The target is a CMP/dCMP-type deaminase domain-containing protein from Silvanigrellales.

Target sequence: MIERPPWDKYFIGIAEAVAKRSHDGETQVGVVIIDENKRILATGYNGFPPGCDDTTLPNLRPDKYPFMVHAEINAIAASRQDLRNSALYCTYSPCRDCAKAIITAGVKKVVFKTAYKNEDYEFVINFMRSCGIDVHQSS

Starting minibinder sequence: GLGVDVDRISPDELRRLYADFGLDGMLYKHEAEEAMRLMQRYLKAEDPAERRRLARRIVEILERAEAR

This is the structural model for those sequences.
């Protein structure tokens, strides 16, 4: 008998693998976006824009901030398809800017592994939920 | 004004405006809390007249913030 991981753990596992490509010297973030049939629409990790030589750019705080693009933004931008009704799996909880992109794209479900509990954390989670998004932390 | 027709605004358009104001720090805490409650009701409302009334209340909060 084959034991298969629950879908949320499966896609978080994929997001974790995606995060391993990040050049960020401090926090590696990975994202997977899937459609209603569990097909992957896009992946993204926090990093420099495509075409940048990421071996020469700053990758530590605070110098990295002007150059690094959040994993959620990279994944949403990489999608070639409509993201309405999609599910987004992320290794970390979204920040304000990423939540805005998630809401605007029409994402309906967000699952994250690690809660990044800064002062905005609860507000951002509640705000996404007020837009009808199913938001929860994976084990 | 925000230049929106509240009687014709789509759910997607309203959600985008709401997210812009709420997540860019344009709203006071009490405004954000009220707007969140209204938005939850708006998304669940099936009666078109109720949806329009709720959309107008949300837009009024956003317009007051924009005017500051």
């Amino acid at each position: 008998m084959i034991e298969r991981p629950p879908w949320d753990k499966y896609f978080i596992g994929i997001a974790e693998a995606v995060a391993k490509r990040s050049h960020d010297g401090e926090t590696q973030v990975g994202v997977v976006i899937i459609d209603e049939n569990k097909r992957i629409l896009a992946t993204g990790y926090n990093g420099f824009p495509p075409g940048c030589d990421d071996t020469t750019l700053p990758n530590l705080r605070p110098d990295k901030y002007p150059f690094m693009v959040h994993a959620e933004i990279n994944a949403i931008a990489a999608s070639r398809q409509d993201l309405r009704n999609s599910a987004l799996y992320c290794t970390y909880s979204p920040c304000r800017d990423c939540a805005k992109a998630i809401i605007t794209a029409g994402v309906k479900k967000v699952v994250f592994k690690t809660a990044y509990k800064n002062e905005d954390y609860e507000f951002v989670i509640n705000f996404m939920r007020s837009c009808g998004i199913d938001v929860h932390q994976s084990s | 004004g925000l230049g929106v027709d509240v009687d014709r605004i789509s759910p997607d358009e309203l959600r985008r405006l709401y997210a812009d104001f709420g997540l860019d720090g344009m709203l006071y805490k009490h405004e954000a809390e009220e707007a969140m409650r209204l938005m939850q009701r708006y998304l669940k409302a099936e009666d078109p007249a109720e949806r329009r009334r709720l959309a107008r209340r949300i837009v009024e909060i956003l317009e007051r913030a924009e005017a500051r």

Every structure and binding verdict here is a computed prediction, not a measurement.

## Candidate 1: K29S

Binder Lys29, in helix 2, has no consistent contact with the target. Assume K29S is introduced. Is binding predicted to drop?

Prediction: Yes, sharply. The model cannot place this candidate reliably, so the starting design remains the incumbent. The contacts do not explain the loss, though serine favors helices less than lysine and may unsettle the binder's fold.

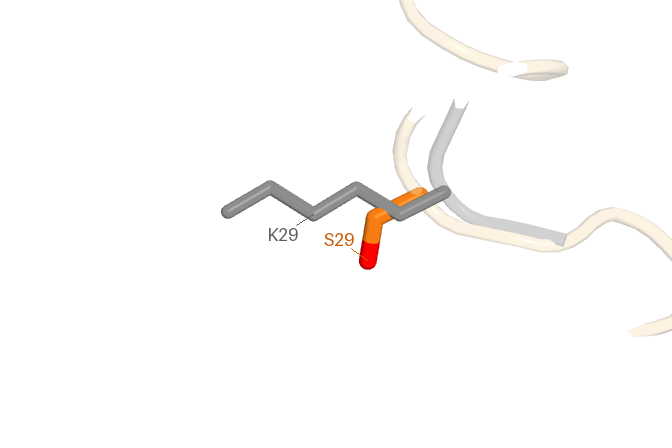
K29S, with the old side chain gray and the new one orange; target residues, blue in close-ups, are too distant to appear here. These views use one predicted model apiece and draw its polar contacts as dashes; the discussion ignores those that don't recur across predictions.

## Candidate 2: L23F and Q40G

Binder Leu23, in helix 1, rests against target Ala99, Lys100 and Phe127 and makes a backbone hydrogen bond to Arg96. Binder Gln40, in helix 2, touches target Ser130. Give a verdict on L23F with Q40G: tighter, looser, or the same binding?

Prediction: Much looser, with no dependable bound arrangement, and the incumbent stays. Phenylalanine may crowd the space that leucine fills, or glycine may destabilize helix 2. The pair does not separate these effects.

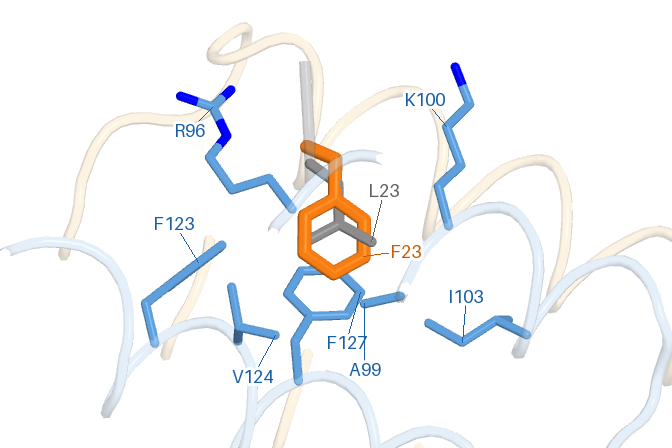
L23F among target Arg96, Ala99, Lys100, Ile103, Phe123, Val124 and Phe127.

## Candidate 3: Q40R

Binder Gln40 lays a neutral, polar side chain against target Ser130. Could you check whether Q40R gives the target a stronger partner than the incumbent?

Prediction: Yes, a stronger partner, and Q40R is carried forward. Arg40 still lies against target Ser130, so no new contact accounts for the gain. Arginine's longer reach, positive charge or good fit within a helix may contribute.

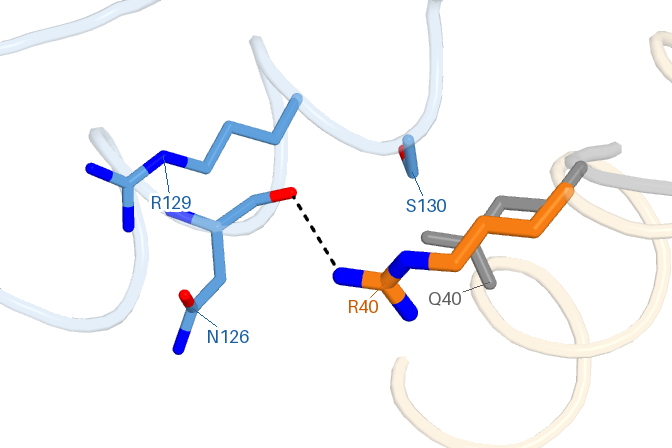
Q40R beside target Asn126, Arg129 and Ser130.

## Candidate 4: L23I and R40I

In the incumbent, Leu23 nestles among target Ala99, Lys100, Phe123 and Phe127, while binder Arg40 meets target Ser130. Assume L23I and R40I are introduced. Is binding predicted to drop?

Prediction: Yes, steeply. No convincing complex emerges, and neither mutation is kept. Isoleucine branches next to the backbone, which may suit these helices poorly and alter the fit at position 23. Position 40 also loses its charge, so either mutation could be responsible.

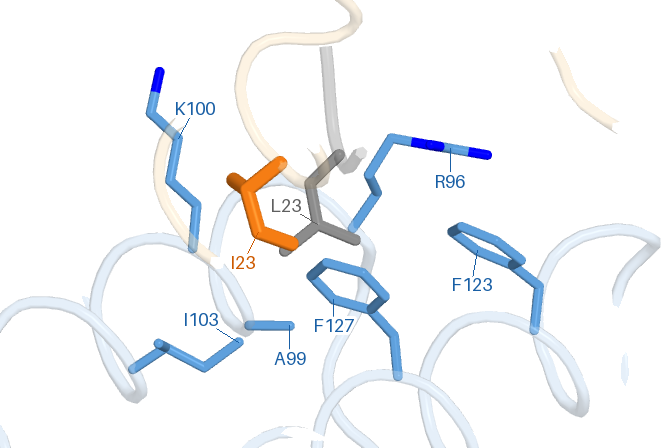
L23I among target Arg96, Ala99, Lys100, Ile103, Phe123 and Phe127.

## Candidate 5: D20N

Binder Asp20, in helix 1, forms a salt bridge with target Lys100. What is your verdict on D20N: tighter, looser, or the same?

Prediction: About the same, so the incumbent stands. Neutral Asn20 only grazes target Lys100. The salt bridge appears dispensable, perhaps because binder Asp24 also pairs with that lysine.

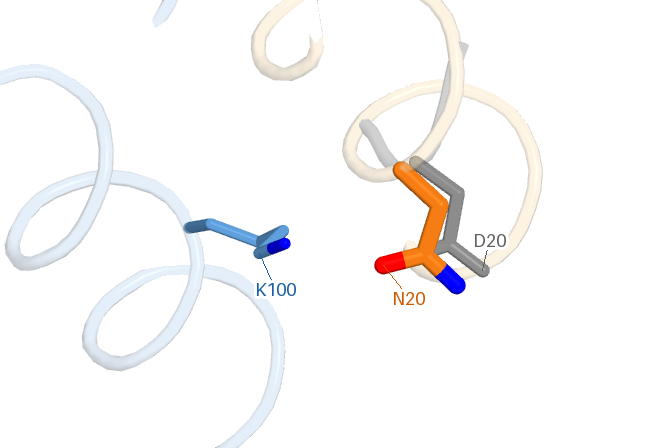
D20N next to target Lys100.

## Candidate 6: A19E and M36K

Binder Ala19, in helix 1, sits against target Ile103. Binder Met36, in helix 2, lies across target Phe123, Asn126, Phe127 and Ser130. Do A19E and M36K give the target a stronger partner than the incumbent?

Prediction: No, a far weaker one, whose position on the target is uncertain. Both mutations are discarded. Each puts a charge against nonpolar side chains, where shedding water is probably costly, but this candidate cannot apportion the blame.

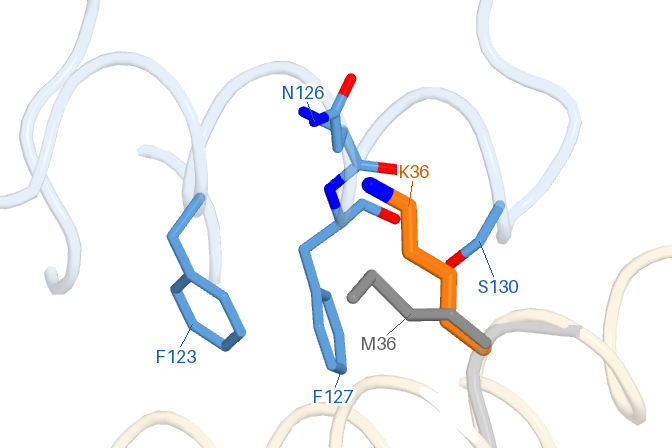
M36K overlaid on the earlier design's pose, with target Phe123, Asn126, Phe127 and Ser130.

## Candidate 7: M36K

Binder Met36 extends a flexible, uncharged side chain over target Phe123 and Phe127. Assume M36K is introduced alone. Is binding predicted to drop?

Prediction: Yes, greatly. The model again finds no reliable complex, and Met36 stays. M36K is thus enough to cause a large loss without A19E. Lysine is also long and flexible, but its charged tip is likely a poor substitute for methionine's nonpolar end.

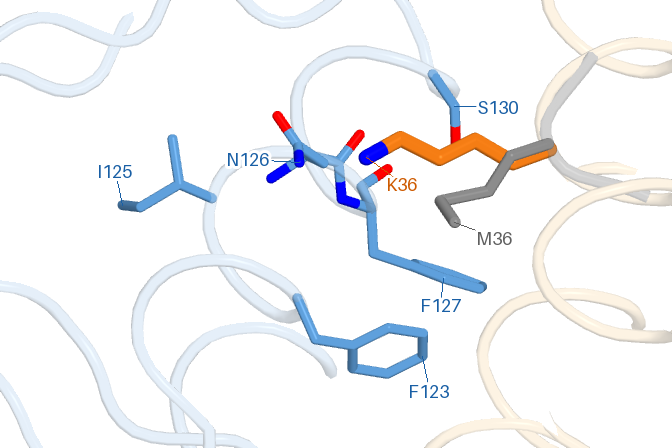
M36K superimposed on the earlier design's pose, near target Phe123, Ile125, Asn126, Phe127 and Ser130.

## Candidate 8: R16A and Y18L

In binder helix 1, Arg16 leans on target Thr104. Binder Tyr18 touches target Phe127 and Cys131 and hydrogen-bonds to Ser130. Give a verdict on R16A with Y18L: tighter, looser, or the same?

Prediction: Roughly the same, and the incumbent is retained. Ala16 hardly reaches target Thr104, while Leu18 keeps the contact with target Phe127 but loses those with Cys131 and Ser130. Nonpolar cover for Phe127 may matter more than the hydrogen bond, although the mutations could also offset each other.

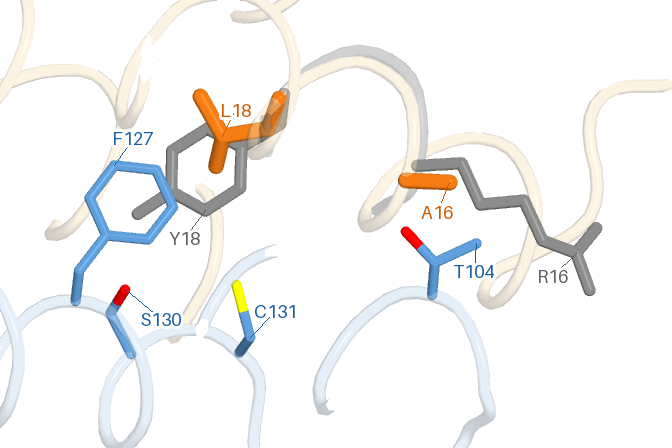
Y18L and R16A with target Thr104, Phe127, Ser130 and Cys131.

## Candidate 9: R40K

Binder Arg40 rests on target Ser130. Could you check whether R40K makes a stronger partner than the incumbent?

Prediction: No, a roughly equivalent one, so Arg40 stays. Lys40 maintains the contact with target Ser130. This suggests that a long, positively charged side chain suffices, with no special need for arginine's guanidinium group.

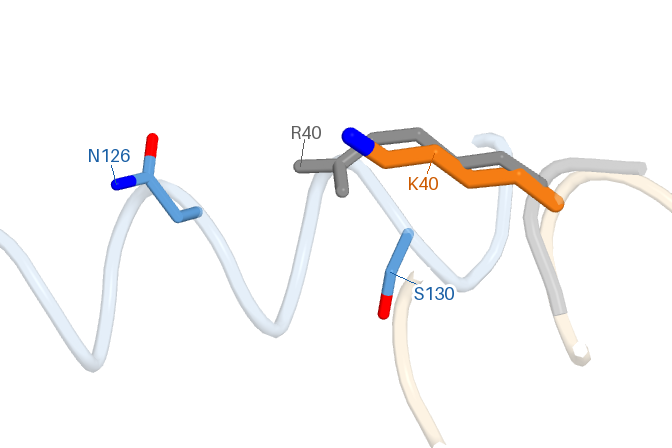
R40K beside target Asn126 and Ser130.

## Candidate 10: D20G and M36L

Binder Asp20 pairs with target Lys100, and binder Met36 covers target Phe123, Asn126, Phe127 and Ser130. Suppose D20G and M36L are introduced. Is binding predicted to drop?

Prediction: Yes, by a wide margin. The candidate has no trustworthy placement and is set aside. Since D20N is tolerated, losing the salt bridge is an unlikely sole cause. Glycine may weaken helix 1, or branched leucine may fit less well than methionine, but neither effect is isolated.

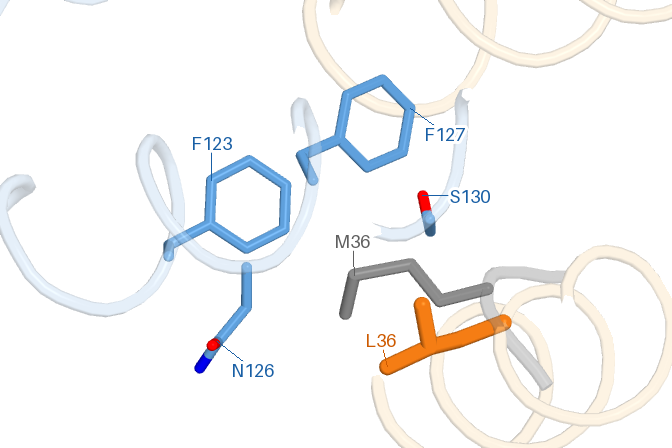
M36L facing target Phe123, Asn126, Phe127 and Ser130.

## Candidate 11: R15D and L43I

Binder Arg15, in helix 1, lies along target Ile103 and Cys131. Binder Leu43, in helix 2, meets the same cysteine. What is your verdict on R15D with L43I: tighter, looser, or the same?

Prediction: Far looser, with no well-defined interface, so the incumbent holds. Aspartate lacks arginine's long hydrocarbon stem and may bring charge too near a nonpolar patch. Isoleucine could also disturb the fit at target Cys131, and either mutation might drive the loss.

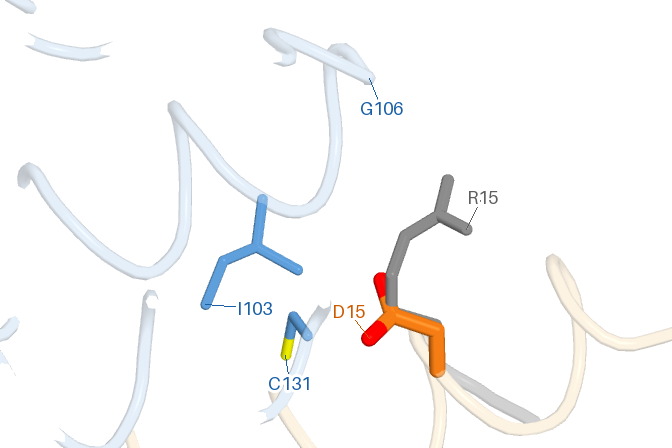
R15D overlaid on the earlier design's pose, with target Ile103, Gly106 and Cys131.

## Candidate 12: D20N and L62F

Binder Asp20 makes its salt bridge to target Lys100, while binder Leu62, in helix 3, has no lasting target contact. Do D20N and L62F give the target a stronger partner than the incumbent?

Prediction: Yes, a stronger partner, and both mutations join Q40R in the new incumbent. Asn20 merely brushes target Lys100, and Phe62 makes no consistent contact either. Elsewhere, binder Asp12 gains a salt bridge with target Arg84, binder Asp24 is no longer close to the like-charged target Asp97, and binder Arg15 loses touch with target Cys131.

Because D20N alone changes little, L62F seems to make the difference, by itself or together with Asn20. It may subtly shift the binder's helices and so improve the pairing of charges.

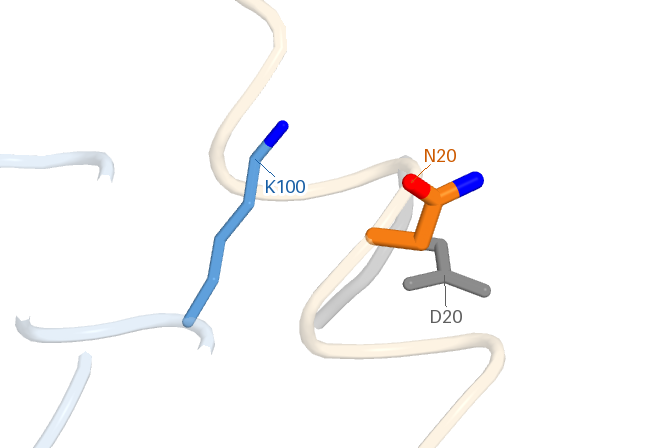
D20N alongside target Lys100.

## Candidate 13: A19Q

Binder Ala19 presents just a methyl group to target Ile103. Assume A19Q is introduced. Is binding predicted to drop?

Prediction: Yes, severely. The model cannot settle on a bound structure, and Ala19 stays. Glutamine is probably too large or too polar for this spot, a reading that also fits the candidate containing A19E.

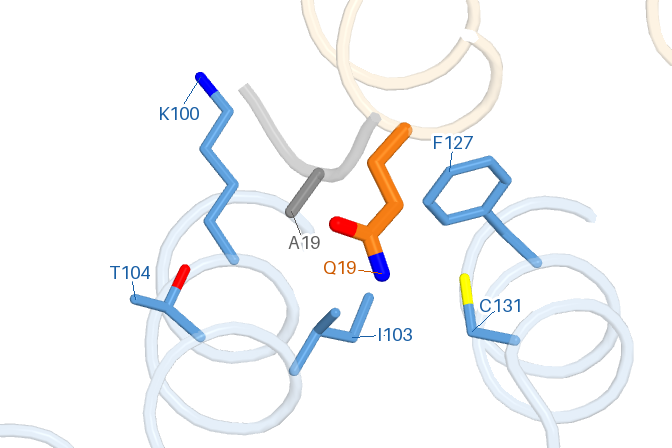
A19Q among target Lys100, Ile103, Thr104, Phe127 and Cys131.

## Candidate 14: D24I

Binder Asp24, in helix 1, forms a salt bridge with target Lys100. Give a verdict on D24I: tighter, looser, or the same?

Prediction: Much looser, without a credible complex, and the incumbent is unchanged. With binder position 20 already neutral, the mutation removes the remaining salt bridge to target Lys100. That loss is a likely cause, since isoleucine offers nothing to balance the lysine's charge.

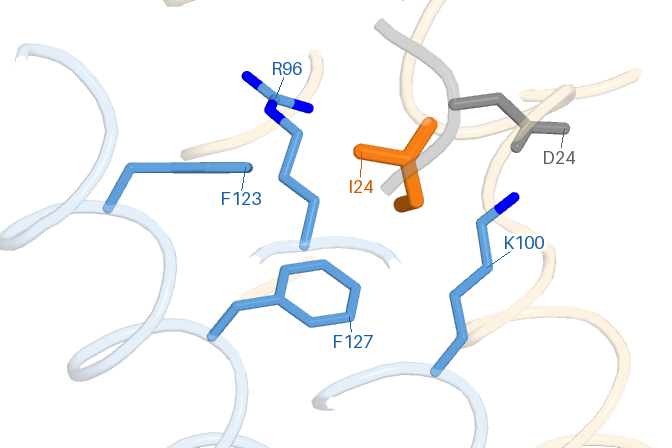
D24I placed on the earlier design's pose, with target Arg96, Lys100, Phe123 and Phe127.

## Candidate 15: M36S

Binder Met36 spans target Phe123, Asn126, Phe127 and Ser130. Could you check whether M36S gives the target a stronger partner than the incumbent?

Prediction: No, a much weaker one that cannot be positioned with confidence, so Met36 is retained. Small, polar serine probably leaves the target's aromatic rings poorly covered. Together with M36K, this suggests that the position needs both reach and nonpolar character.

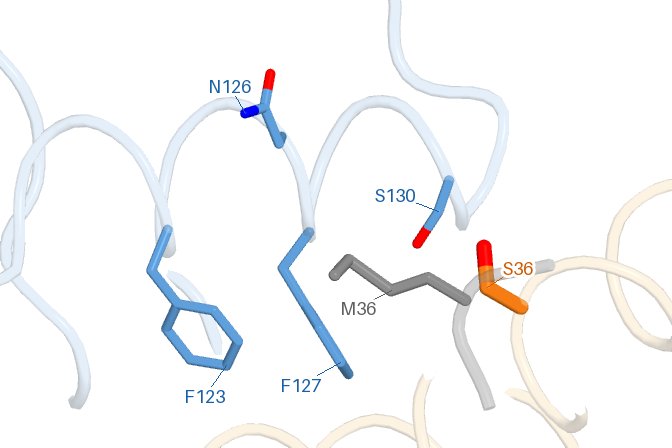
M36S opposite target Phe123, Asn126, Phe127 and Ser130.

## Candidate 16: M39L

Binder Met39, in helix 2, makes only glancing contact with target Ser130. Suppose M39L is introduced. Is binding predicted to drop?

Prediction: Yes, sharply. No reliable bound arrangement appears, and the incumbent stays. So faint a contact does not explain the loss. Methionine may instead support the packing within the binder that holds its interface in shape.

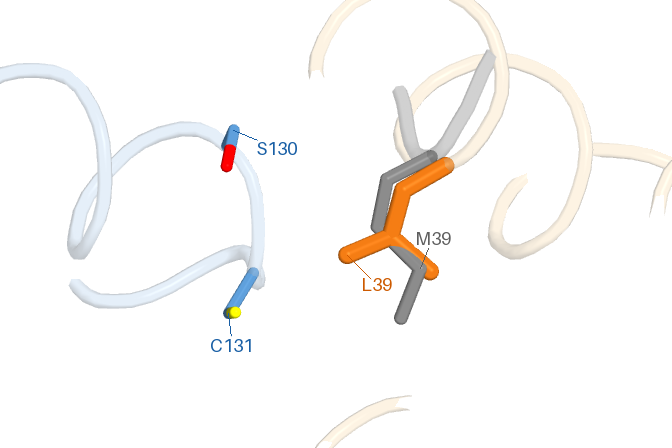
M39L superimposed on the earlier design's pose, near target Ser130 and Cys131.

## What the predictions favor

The best design overall is candidate 12, which carries D20N, Q40R and L62F. Its predicted binding is far better than that of the starting design, and its interface is modelled with confidence.

Final sequence: GLGVDVDRISPDELRRLYANFGLDGMLYKHEAEEAMRLMRRYLKAEDPAERRRLARRIVEIFERAEAR

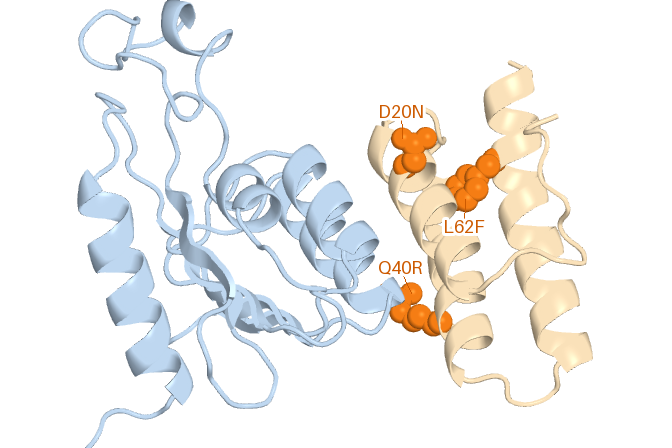
The whole final complex, with the target pale blue, the binder pale orange and the side chains changed from the start as orange spheres.

The predictions favor a nonpolar center laid over the target helices that bear Ile103, Phe123 and Phe127. On the binder, this means a small alanine at 19 and a long, flexible methionine at 36. Leu23, Arg15 and Leu43 also look worth keeping, although their replacements appear only in paired mutations. Position 18 accepts tyrosine or, alongside R16A, leucine.

Around that center, the predictions favor an acidic binder residue at 24 to meet target Lys100 and a long, positive one at 40 beside target Ser130. Binder Asp12 may help by pairing with target Arg84, while position 20 can be neutral asparagine. Binder residues with little or no target contact matter too, with the models preferring Lys29, Met39 and, in the company of Asn20, Phe62.

The predictions argue against a larger polar residue at 19, a charged or small polar one at 36, and a nonpolar replacement for Asp24. More tentatively, they discourage introducing glycine or isoleucine along the binder's interface helices.